Researcher: The target is aldehyde dehydrogenase from Beijerinckiaceae, possibly one domain of it: MAEKRVVDEGNQDDMGRILGYYVYADTEIWFEDDKVSRKDGPAVITPDGVERYYVNGKEITVEVRDFFAEHRWNPKKALSTPEKVAAFQEKFCK

The starting antibody Fv, numbered sequentially along each chain, is: VH: QVQLQESGAEVMKPGASVKISCKATGYTFTDLIMEWMKQRPGGGLEYIGEILTSLGVAYYNEKFKGKATFTADTSSNTAYMQLSSLTSEDSAVYYCARRYRRDRYWGQGTTLTVSS VL: DIELTQSPATLSVTPGDSVSLSCRASQSVGKSLHWYQQKSHEPPRLLIKYTSKLASGIPSRFSGSGSGTDFTLSINSVETEDFGMYFCGQTLRFPITFGGGTKLEIK

The predicted pose of the binder on its target:
Amino acid sequence: MAEKRVVDEGNQDDMGRILGYYVYADTEIWFEDDKVSRKDGPAVITPDGVERYYVNGKEITVEVRDFFAEHRWNPKKALSTPEKVAAFQEKFCK
Amino acid sequence: QVQLQESGAEVMKPGASVKISCKATGYTFTDLIMEWMKQRPGGGLEYIGEILTSLGVAYYNEKFKGKATFTADTSSNTAYMQLSSLTSEDSAVYYCARRYRRDRYWGQGTTLTVSS
Amino acid sequence: DIELTQSPATLSVTPGDSVSLSCRASQSVGKSLHWYQQKSHEPPRLLIKYTSKLASGIPSRFSGSGSGTDFTLSINSVETEDFGMYFCGQTLRFPITFGGGTKLEIK
């Protein structure tokens, strides 16, 4: 189960070490098994709404954006149903 | 060794546009954020914004929206900043910088002079 | 935007003196405050990251302290190579902002 952490003034340095670049306060980051990972949505959401995807510590944002385009899914609502989440997991989480 | 090489000094007329380049060596270009700063003569630093090079997504300081445009070419490890509708207020040294974890590596600076 | 105010604007010292430079933020930046040195006709150089962590290759006579809104760069026994401009910068929140600088000059 992925757990959300929010970047704040106390943890920004640590979050930057994990991601390989620091992110601003109020960035949301999901973790599973001590790695940046989320299997039902974006694993990093910036304060201005940029969505980045990670599974098992590996960023797959470009591959995911290509997958959404292939299926003609709206990126903002791509993983809004159990069926779309299952398709995402079949593609990226095995 | 990380190095950032900016394009050479520019002398431009008001109303023109200019494109400043920043070529990176010594690291994987697609894994970082490239930053852009302005420094006027005798002055402090202003942050123009940044580009997430792996995604081509740019963030601009509101003060520079409509003035600056960032792009990146991952095949040549080069980031670009275009400045449009130049005025004398745009005369400055412009720096690119690479941000990685807790480190920042600066280019040598590009001097832009805008005069009629 | 988070404003950073540096003081004093100019600090005149003799080599061997120990000095402190101040940076004050308009709102808390936690420990996400960094110090840069800039000599004439050069880009800035990172000295101190995250309030107190020395950047690679920086002599131990440089140190940083503070948190939240009040930060200090200290130079123990200033050397002739240390004269120049010093800037603070915060990275907690976009846009990144810098102080106006302190000029360290020979008395």
């Amino acid at each position: 189960m992925a757990e959300k952490r929010v970047v704040d003034e106390g943890n920004q340095d640590d979050m930057g070490r994990i991601l390989g670049y620091y992110v601003y306060a109020d960035t949301e980051i999901w973790f599973e098994d001590d790695k940046v990972s989320r299997k039902d949505g974006p694993a990093v959401i910036t304060p201005d709404g940029v969505e980045r995807y990670y599974v098992n510590g590996k960023e797959i944002t470009v591959e995911v954006r290509d997958f959404f385009a292939e299926h003609r899914w709206n990126p903002k609502k791509a993983l809004s149903t159990p069926e779309k989440v299952a398709a995402f997991q079949e593609k990226f989480c095995k | 060794q990380v190095q950032l090489q900016e394009s050479g000094a520019e002398v431009m007329k008001p109303g023109a546009s200019v494109k400043i380049s920043c070529k990176a060596t010594g690291y994987t270009f697609t894994d970082l954020i490239m930053e852009w700063m302005k420094q006027r003569p005798g002055g402090g630093l202003e942050y123009i914004g940044e580009i997430l090079t792996s995604l081509g997504v740019a963030y601009y300081n509101e003060k520079f929206k409509g003035k600056a445009t960032f792009t990146a070419d991952t095949s040549s490890n080069t980031a670009y900043m275009q400045l449009s509708s130049l005025t004398s207020e745009d005369s400055a040294v412009y720096y690119c910088a690479r941000r990685y974890r807790r480190d920042r590596y600066w280019g040598q600076g590009t001097t832009l002079t805008v005069s009629s | 935007d988070i404003e950073l105010t540096q003081s004093p604007a100019t600090l005149s010292v003799t080599p061997g003196d120990s000095v402190s430079l101040s940076c004050r933020a308009s709102q808390s930046v936690g420990k996400s405050l960094h110090w840069y040195q800039q000599k004439s006709h050069e880009p800035p150089r990172l000295l101190i990251k995250y309030t107190s962590k020395l950047a690679s290759g920086i002599p131990s006579r440089f140190s940083g302290s503070g948190s939240g809104t009040d930060f200090t760069l200290s130079i123990n026994s200033v050397e002739t190579e240390d004269f120049g401009m010093y800037f603070c910068g915060q990275t907690l929140r976009f846009p990144i902002t810098f102080g106006g600088g302190t000029k360290l000059e020979i008395k």

Modeller: Every structure and outcome here is a computed prediction, not a laboratory measurement.

Researcher: With H: and L: marking the antibody's heavy and light chains, and target residues unprefixed, what comes of proline in place of H:Ile33, methionine in place of H:Tyr59 and lysine in place of H:Arg102?

Modeller: The trio is predicted to boost binding and becomes the incumbent, the design later trials build on. H:Met59 keeps Asp48 but loses Val50, and H:Pro33 loses steady contact with Tyr21. H:Lys102 gives up a salt bridge to Asp13 but escapes Arg17's like charge. That relief may help, though the contacts offer little other explanation.

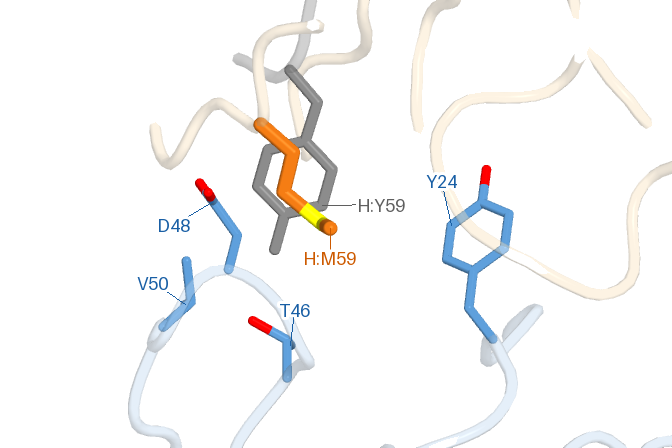
Methionine (orange) in place of H:Tyr59 (gray), with target residues Tyr24, Asp48 and Val50 (blue). The close-ups each come from a single predicted structure, whose polar contacts are dashed; the text follows the consensus of the predictions, so the two can differ.

Researcher: What about valine in place of L:Tyr50, isoleucine in place of L:Leu92 and leucine in place of L:Ile96?

Modeller: This is expected to be a much weaker binder. The pose shifts and L:Val50 meets Asp14. L:Leu92 lies against Glu9, Gln12 and Ala25, pairing backbones with Ala25, whereas isoleucine only grazes Gln12. Its branching near the backbone may fit poorly.

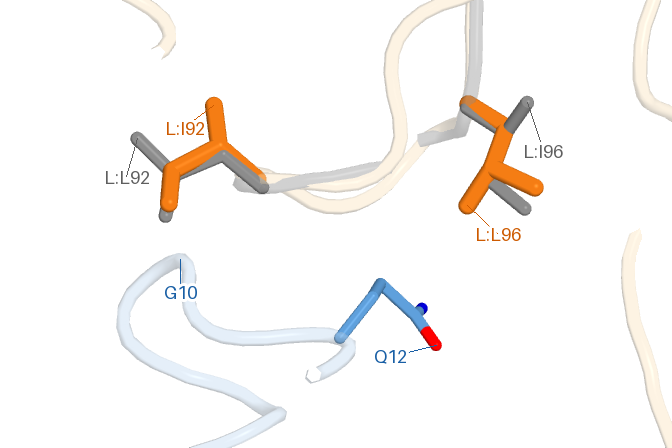
Isoleucine in place of L:Leu92 and leucine in place of L:Ile96, with Gly10 and Gln12, the old binder overlaid on the new pose.

Researcher: And leucine in place of H:Val57, asparagine in place of L:Ser32, phenylalanine in place of L:Arg93 and tyrosine in place of L:Ile96?

Modeller: They are predicted to diminish binding greatly. The antibody sits differently, with H:Leu57 against Tyr24 and Thr27. L:Ser32's hydrogen bond to Gln12 disappears, as does L:Arg93's salt bridge to Asp26, which phenylalanine cannot form.

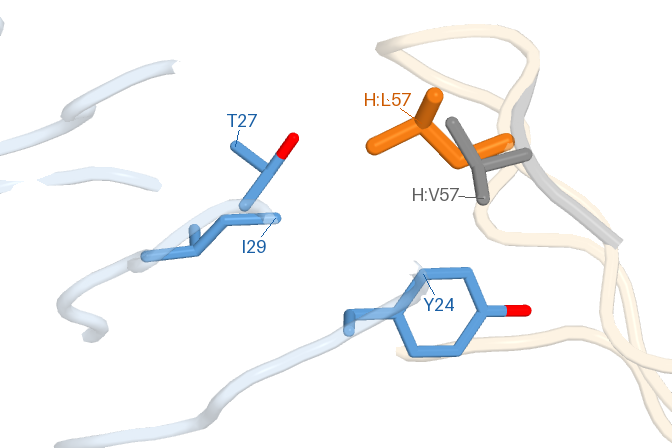
Leucine in place of H:Val57, with Tyr24 and Thr27, the old binder overlaid on the new pose.

Researcher: Serine in place of H:Tyr100, with leucine in place of L:Thr91?

Modeller: A stronger binder is expected, and both mutations stay. L:Leu91 preserves the backbone hydrogen bond to Gln12 and the packing against Tyr22. H:Ser100 only brushes Tyr22, but neighbouring H:Arg101 now rests against Gly16 and Arg17, perhaps because the loop settles closer.

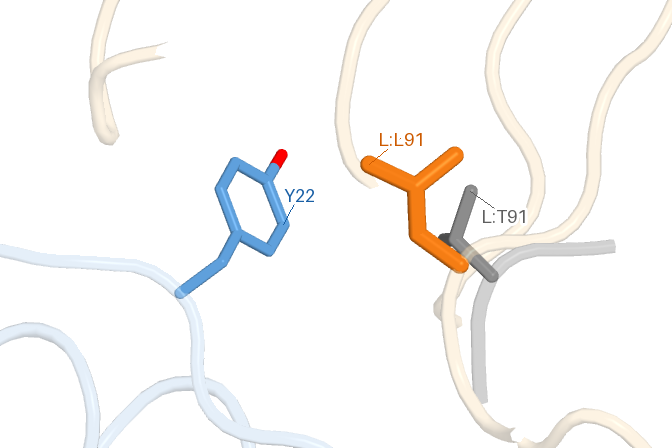
Leucine in place of L:Thr91, with Tyr22.

Researcher: How about glutamine in place of L:Arg93 and aspartate in place of L:Ile96?

Modeller: The pair is predicted to diminish binding sharply, and no reliable pose emerges. In the incumbent, L:Arg93 pairs with Asp26 and L:Ile96 touches Tyr24. Removing a salt bridge while putting a negative charge beside an aromatic ring is plausibly costly.

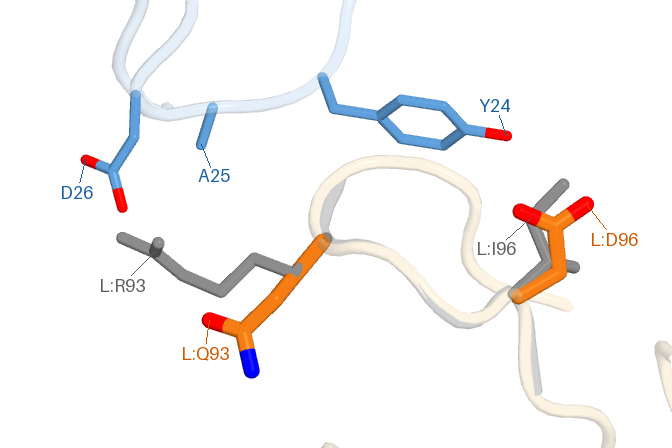
Glutamine in place of L:Arg93 and aspartate in place of L:Ile96, overlaid on the earlier pose, with Tyr24, Ala25 and Asp26.

Researcher: Aspartate in place of H:Leu32, with threonine in place of L:Leu91?

Modeller: Predicted binding is about the same, so the incumbent stands. Neither residue at H:32 holds the target. L:Thr91 adds hydrogen bonds to Tyr22, possibly offset by packing lost elsewhere against Arg65 and Asp13.

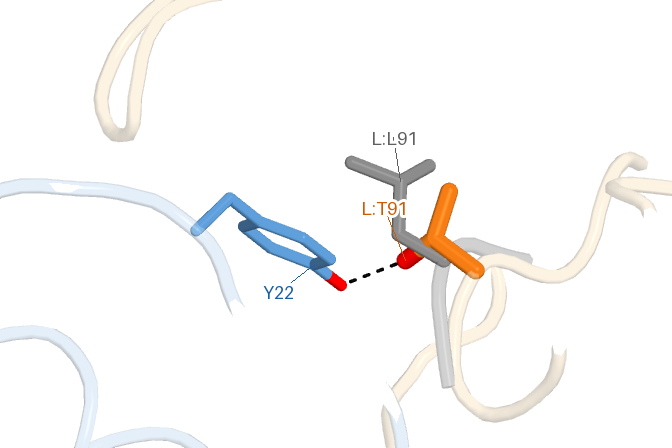
Threonine in place of L:Leu91, with Tyr22.

Researcher: What follows from glutamine in place of H:Arg101 and valine in place of L:Tyr50?

Modeller: Together they are predicted to boost binding, and both carry forward. H:Gln101 trades a salt bridge with Asp13 for hydrogen bonds to Asp13, Tyr22 and Gly20's backbone. A neutral amide probably suits this patch of mixed charge because it avoids repelling Arg17. L:Val50 retains tyrosine's contacts with Asp13 and Tyr22.

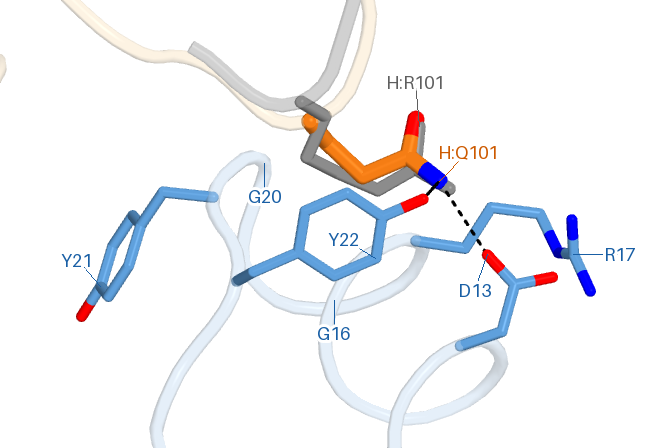
Glutamine in place of H:Arg101, with Asp13, Arg17, Gly20 and Tyr22.

Researcher: Lysine in place of H:Arg99, and asparagine in place of L:Lys53?

Modeller: Little change in binding is expected, and neither is kept. H:Lys99 maintains the hydrogen bond to Tyr22's backbone and adds packing against Tyr21 and Tyr22. L:Asn53 sheds both an attraction to Asp13 and a repulsion from Arg17, which may cancel.

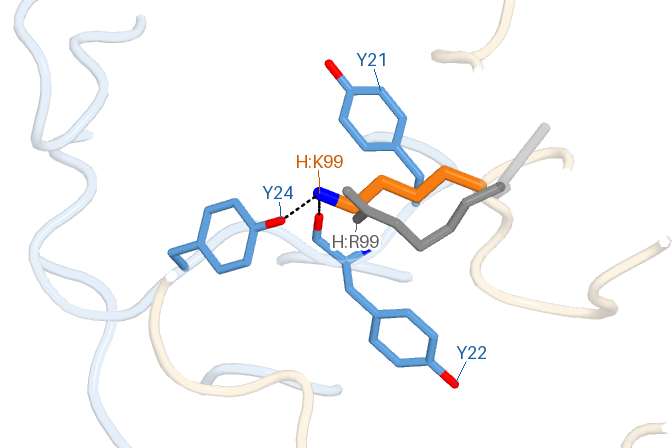
Lysine in place of H:Arg99, with Tyr21, Tyr22 and Tyr24.

Researcher: What about asparagine in place of H:Leu32, lysine in place of H:Arg99 and tyrosine in place of L:Val50?

Modeller: This trial leaves predicted binding essentially level, and the incumbent remains. H:Lys99 lies against Tyr21 and Tyr22, while H:Glu35 and H:Arg104 gain hydrogen bonds to Tyr22. However, H:Asn32 only skims Tyr21, and H:Gln101 loses its bonds to Gly20 and Tyr22.

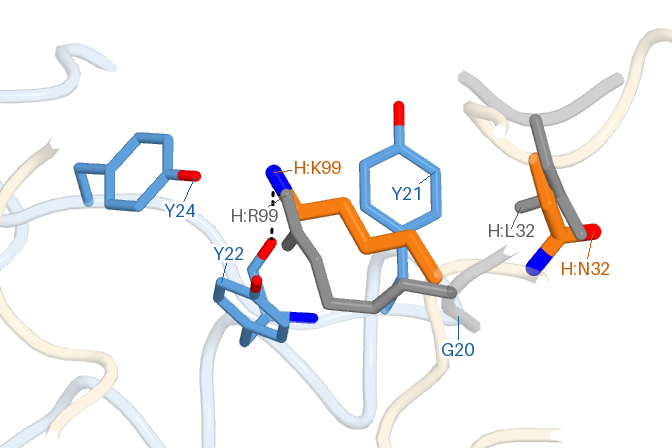
Lysine in place of H:Arg99 and asparagine in place of H:Leu32, with Gly20, Tyr21 and Tyr22.

Researcher: And those same three mutations plus asparagine in place of H:Ser54?

Modeller: That is expected to be a stronger binder, so all four enter the incumbent. Tyr22 again bonds to H:Glu35 and H:Arg104, and H:Gln101 gains a bond to Asp13's backbone. Only H:Asn54 distinguishes this from the previous trial, so it appears to tip the balance, although its faint contacts with Glu59 and Val62 do not explain why.

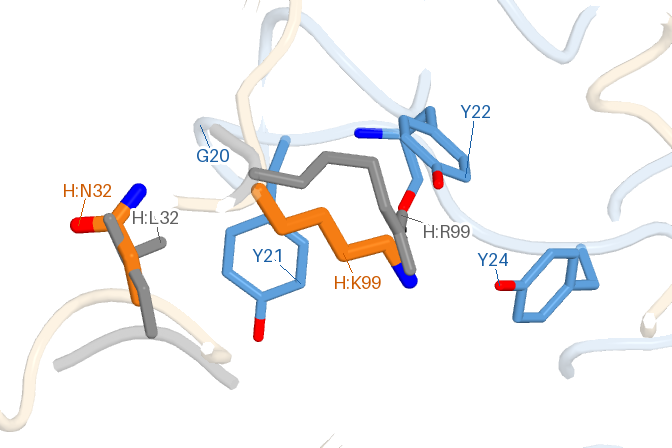
Lysine in place of H:Arg99 and asparagine in place of H:Leu32, with Tyr21, Tyr22 and Tyr24.

Researcher: Aspartate in place of H:Asn32, with threonine in place of H:Arg104?

Modeller: These are predicted to diminish binding. H:Asp32 remains marginal, while Tyr22 loses its hydrogen bonds to both H:104 and H:Glu35. Threonine is probably too short to stand in for arginine.

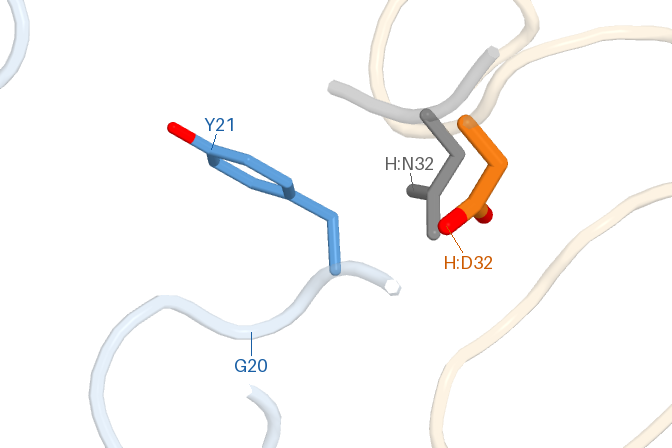
Aspartate in place of H:Asn32, with Gly20 and Tyr21.

Researcher: How do valine in place of H:Asn54 and phenylalanine in place of L:Leu92 fare?

Modeller: A far weaker binder is expected. The pose moves, bringing H:Val54 against Val36. L:Phe92 keeps Glu9 but loses the packing and backbone bond with Ala25, suggesting the ring may be too bulky.

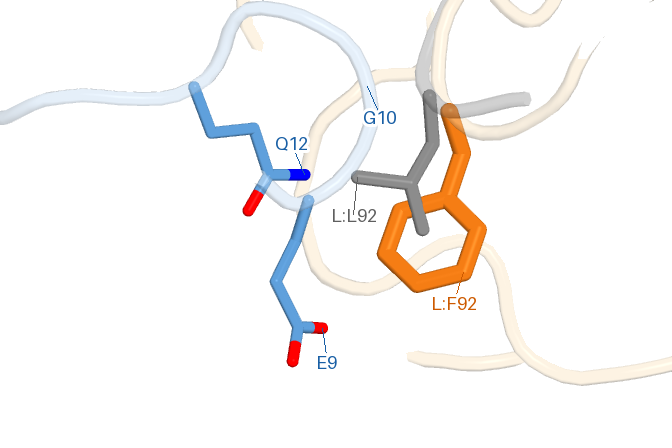
Phenylalanine in place of L:Leu92, with Glu9 and Gln12, the old binder overlaid on the new pose.

Researcher: Arginine in place of H:Ser100, and lysine in place of H:Gln101?

Modeller: The result is expected to be a weaker binder. H:Arg100 finds no lasting partner, and H:Lys101 loses glutamine's hydrogen bonds to Asp13, merely grazing Arg17 and Tyr22. Arg17 may repel the added positive charge.

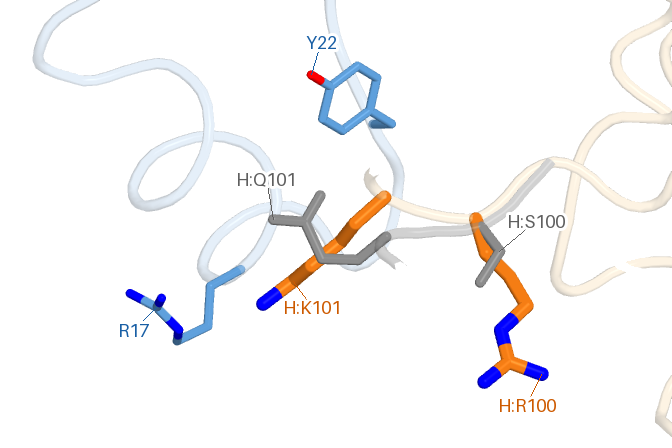
Lysine in place of H:Gln101 and arginine in place of H:Ser100, with Arg17 and Tyr22, the old binder overlaid on the new pose.

Researcher: What of isoleucine in place of H:Leu52 and phenylalanine in place of L:Tyr50?

Modeller: They are predicted to diminish binding severely. L:Phe50 still meets Gln12 and Asp13, and H:Ile52 picks up Tyr24, but the pose shifts and Tyr22 loses H:Glu35, H:Arg104 and L:Ile96. Which of these conservative mutations drives the shift is unclear.

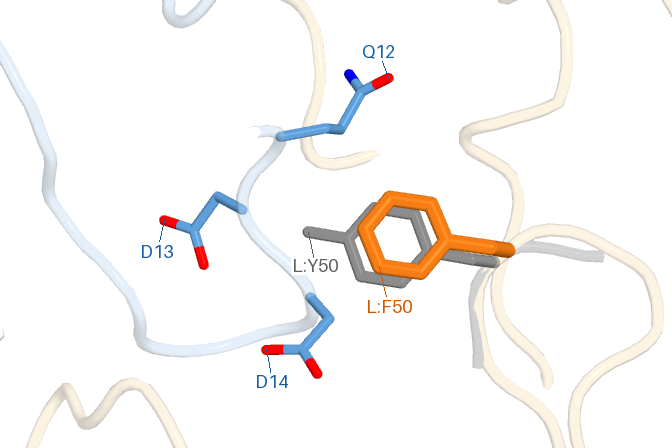
Phenylalanine in place of L:Tyr50, with Gln12 and Asp13, the old binder overlaid on the new pose.

Researcher: Phenylalanine in place of H:Glu35, with methionine in place of L:Leu91?

Modeller: This is expected to be a much weaker binder. L:Met91 keeps leucine's contacts, but H:Phe35 cannot reproduce glutamate's hydrogen bond to Tyr22, making it the likelier cause. The antibody shifts, and H:Lys99 loses Tyr21 and its bond to Tyr22's backbone.

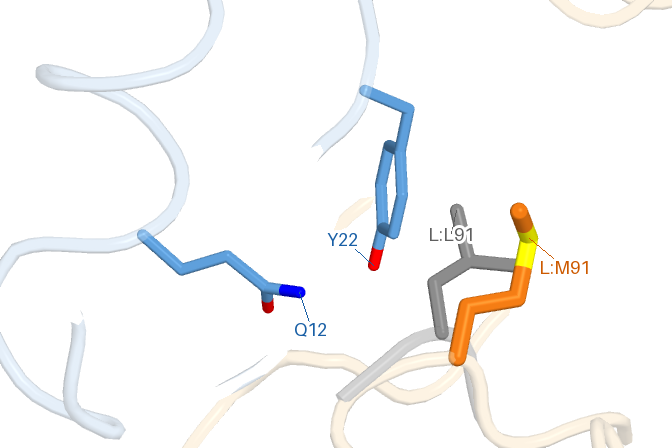
Methionine in place of L:Leu91, with Gln12 and Tyr22.

Researcher: Which design is best overall?

Modeller: The tenth trial's, which is expected to be a far stronger binder than the start: VH: QVQLQESGAEVMKPGASVKISCKATGYTFTDNPMEWMKQRPGGGLEYIGEILTNLGVAMYNEKFKGKATFTADTSSNTAYMQLSSLTSEDSAVYYCARKSQKDRYWGQGTTLTVSS VL: DIELTQSPATLSVTPGDSVSLSCRASQSVGKSLHWYQQKSHEPPRLLIKYTSKLASGIPSRFSGSGSGTDFTLSINSVETEDFGMYFCGQLLRFPITFGGGTKLEIK

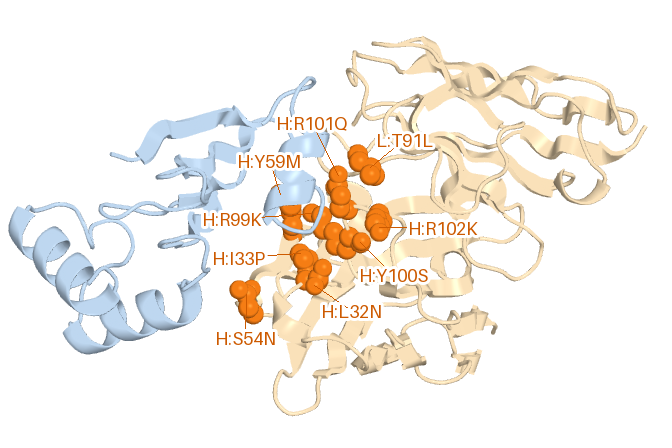
The final complex, target pale blue and binder pale orange, with side chains that differ from the start as orange spheres.

Researcher: What does this target want from a binder?

Modeller: The predictions favor surrounding Tyr21, Tyr22 and Tyr24 with both polar and nonpolar partners. Charged side chains at H:Glu35, H:Glu50, H:Lys99 and H:Arg104 supply hydrogen bonds, while H:Pro33, L:Leu91, L:Phe94 and L:Ile96 supply packing. They also favor leucine at L:92 against Ala25, arginine at L:93 facing Asp26, small polar serines at L:28 and L:32 for Glu9 and Gln12, neutral glutamine at H:101 near Asp13 and Arg17, and asparagine at H:54.

They disfavor extra positive charge near Arg17, reshaping L:92 or L:96, and removing the polar partners of Tyr22 or Asp26. Because the mutations come in groups, most of these single-position preferences remain inferences.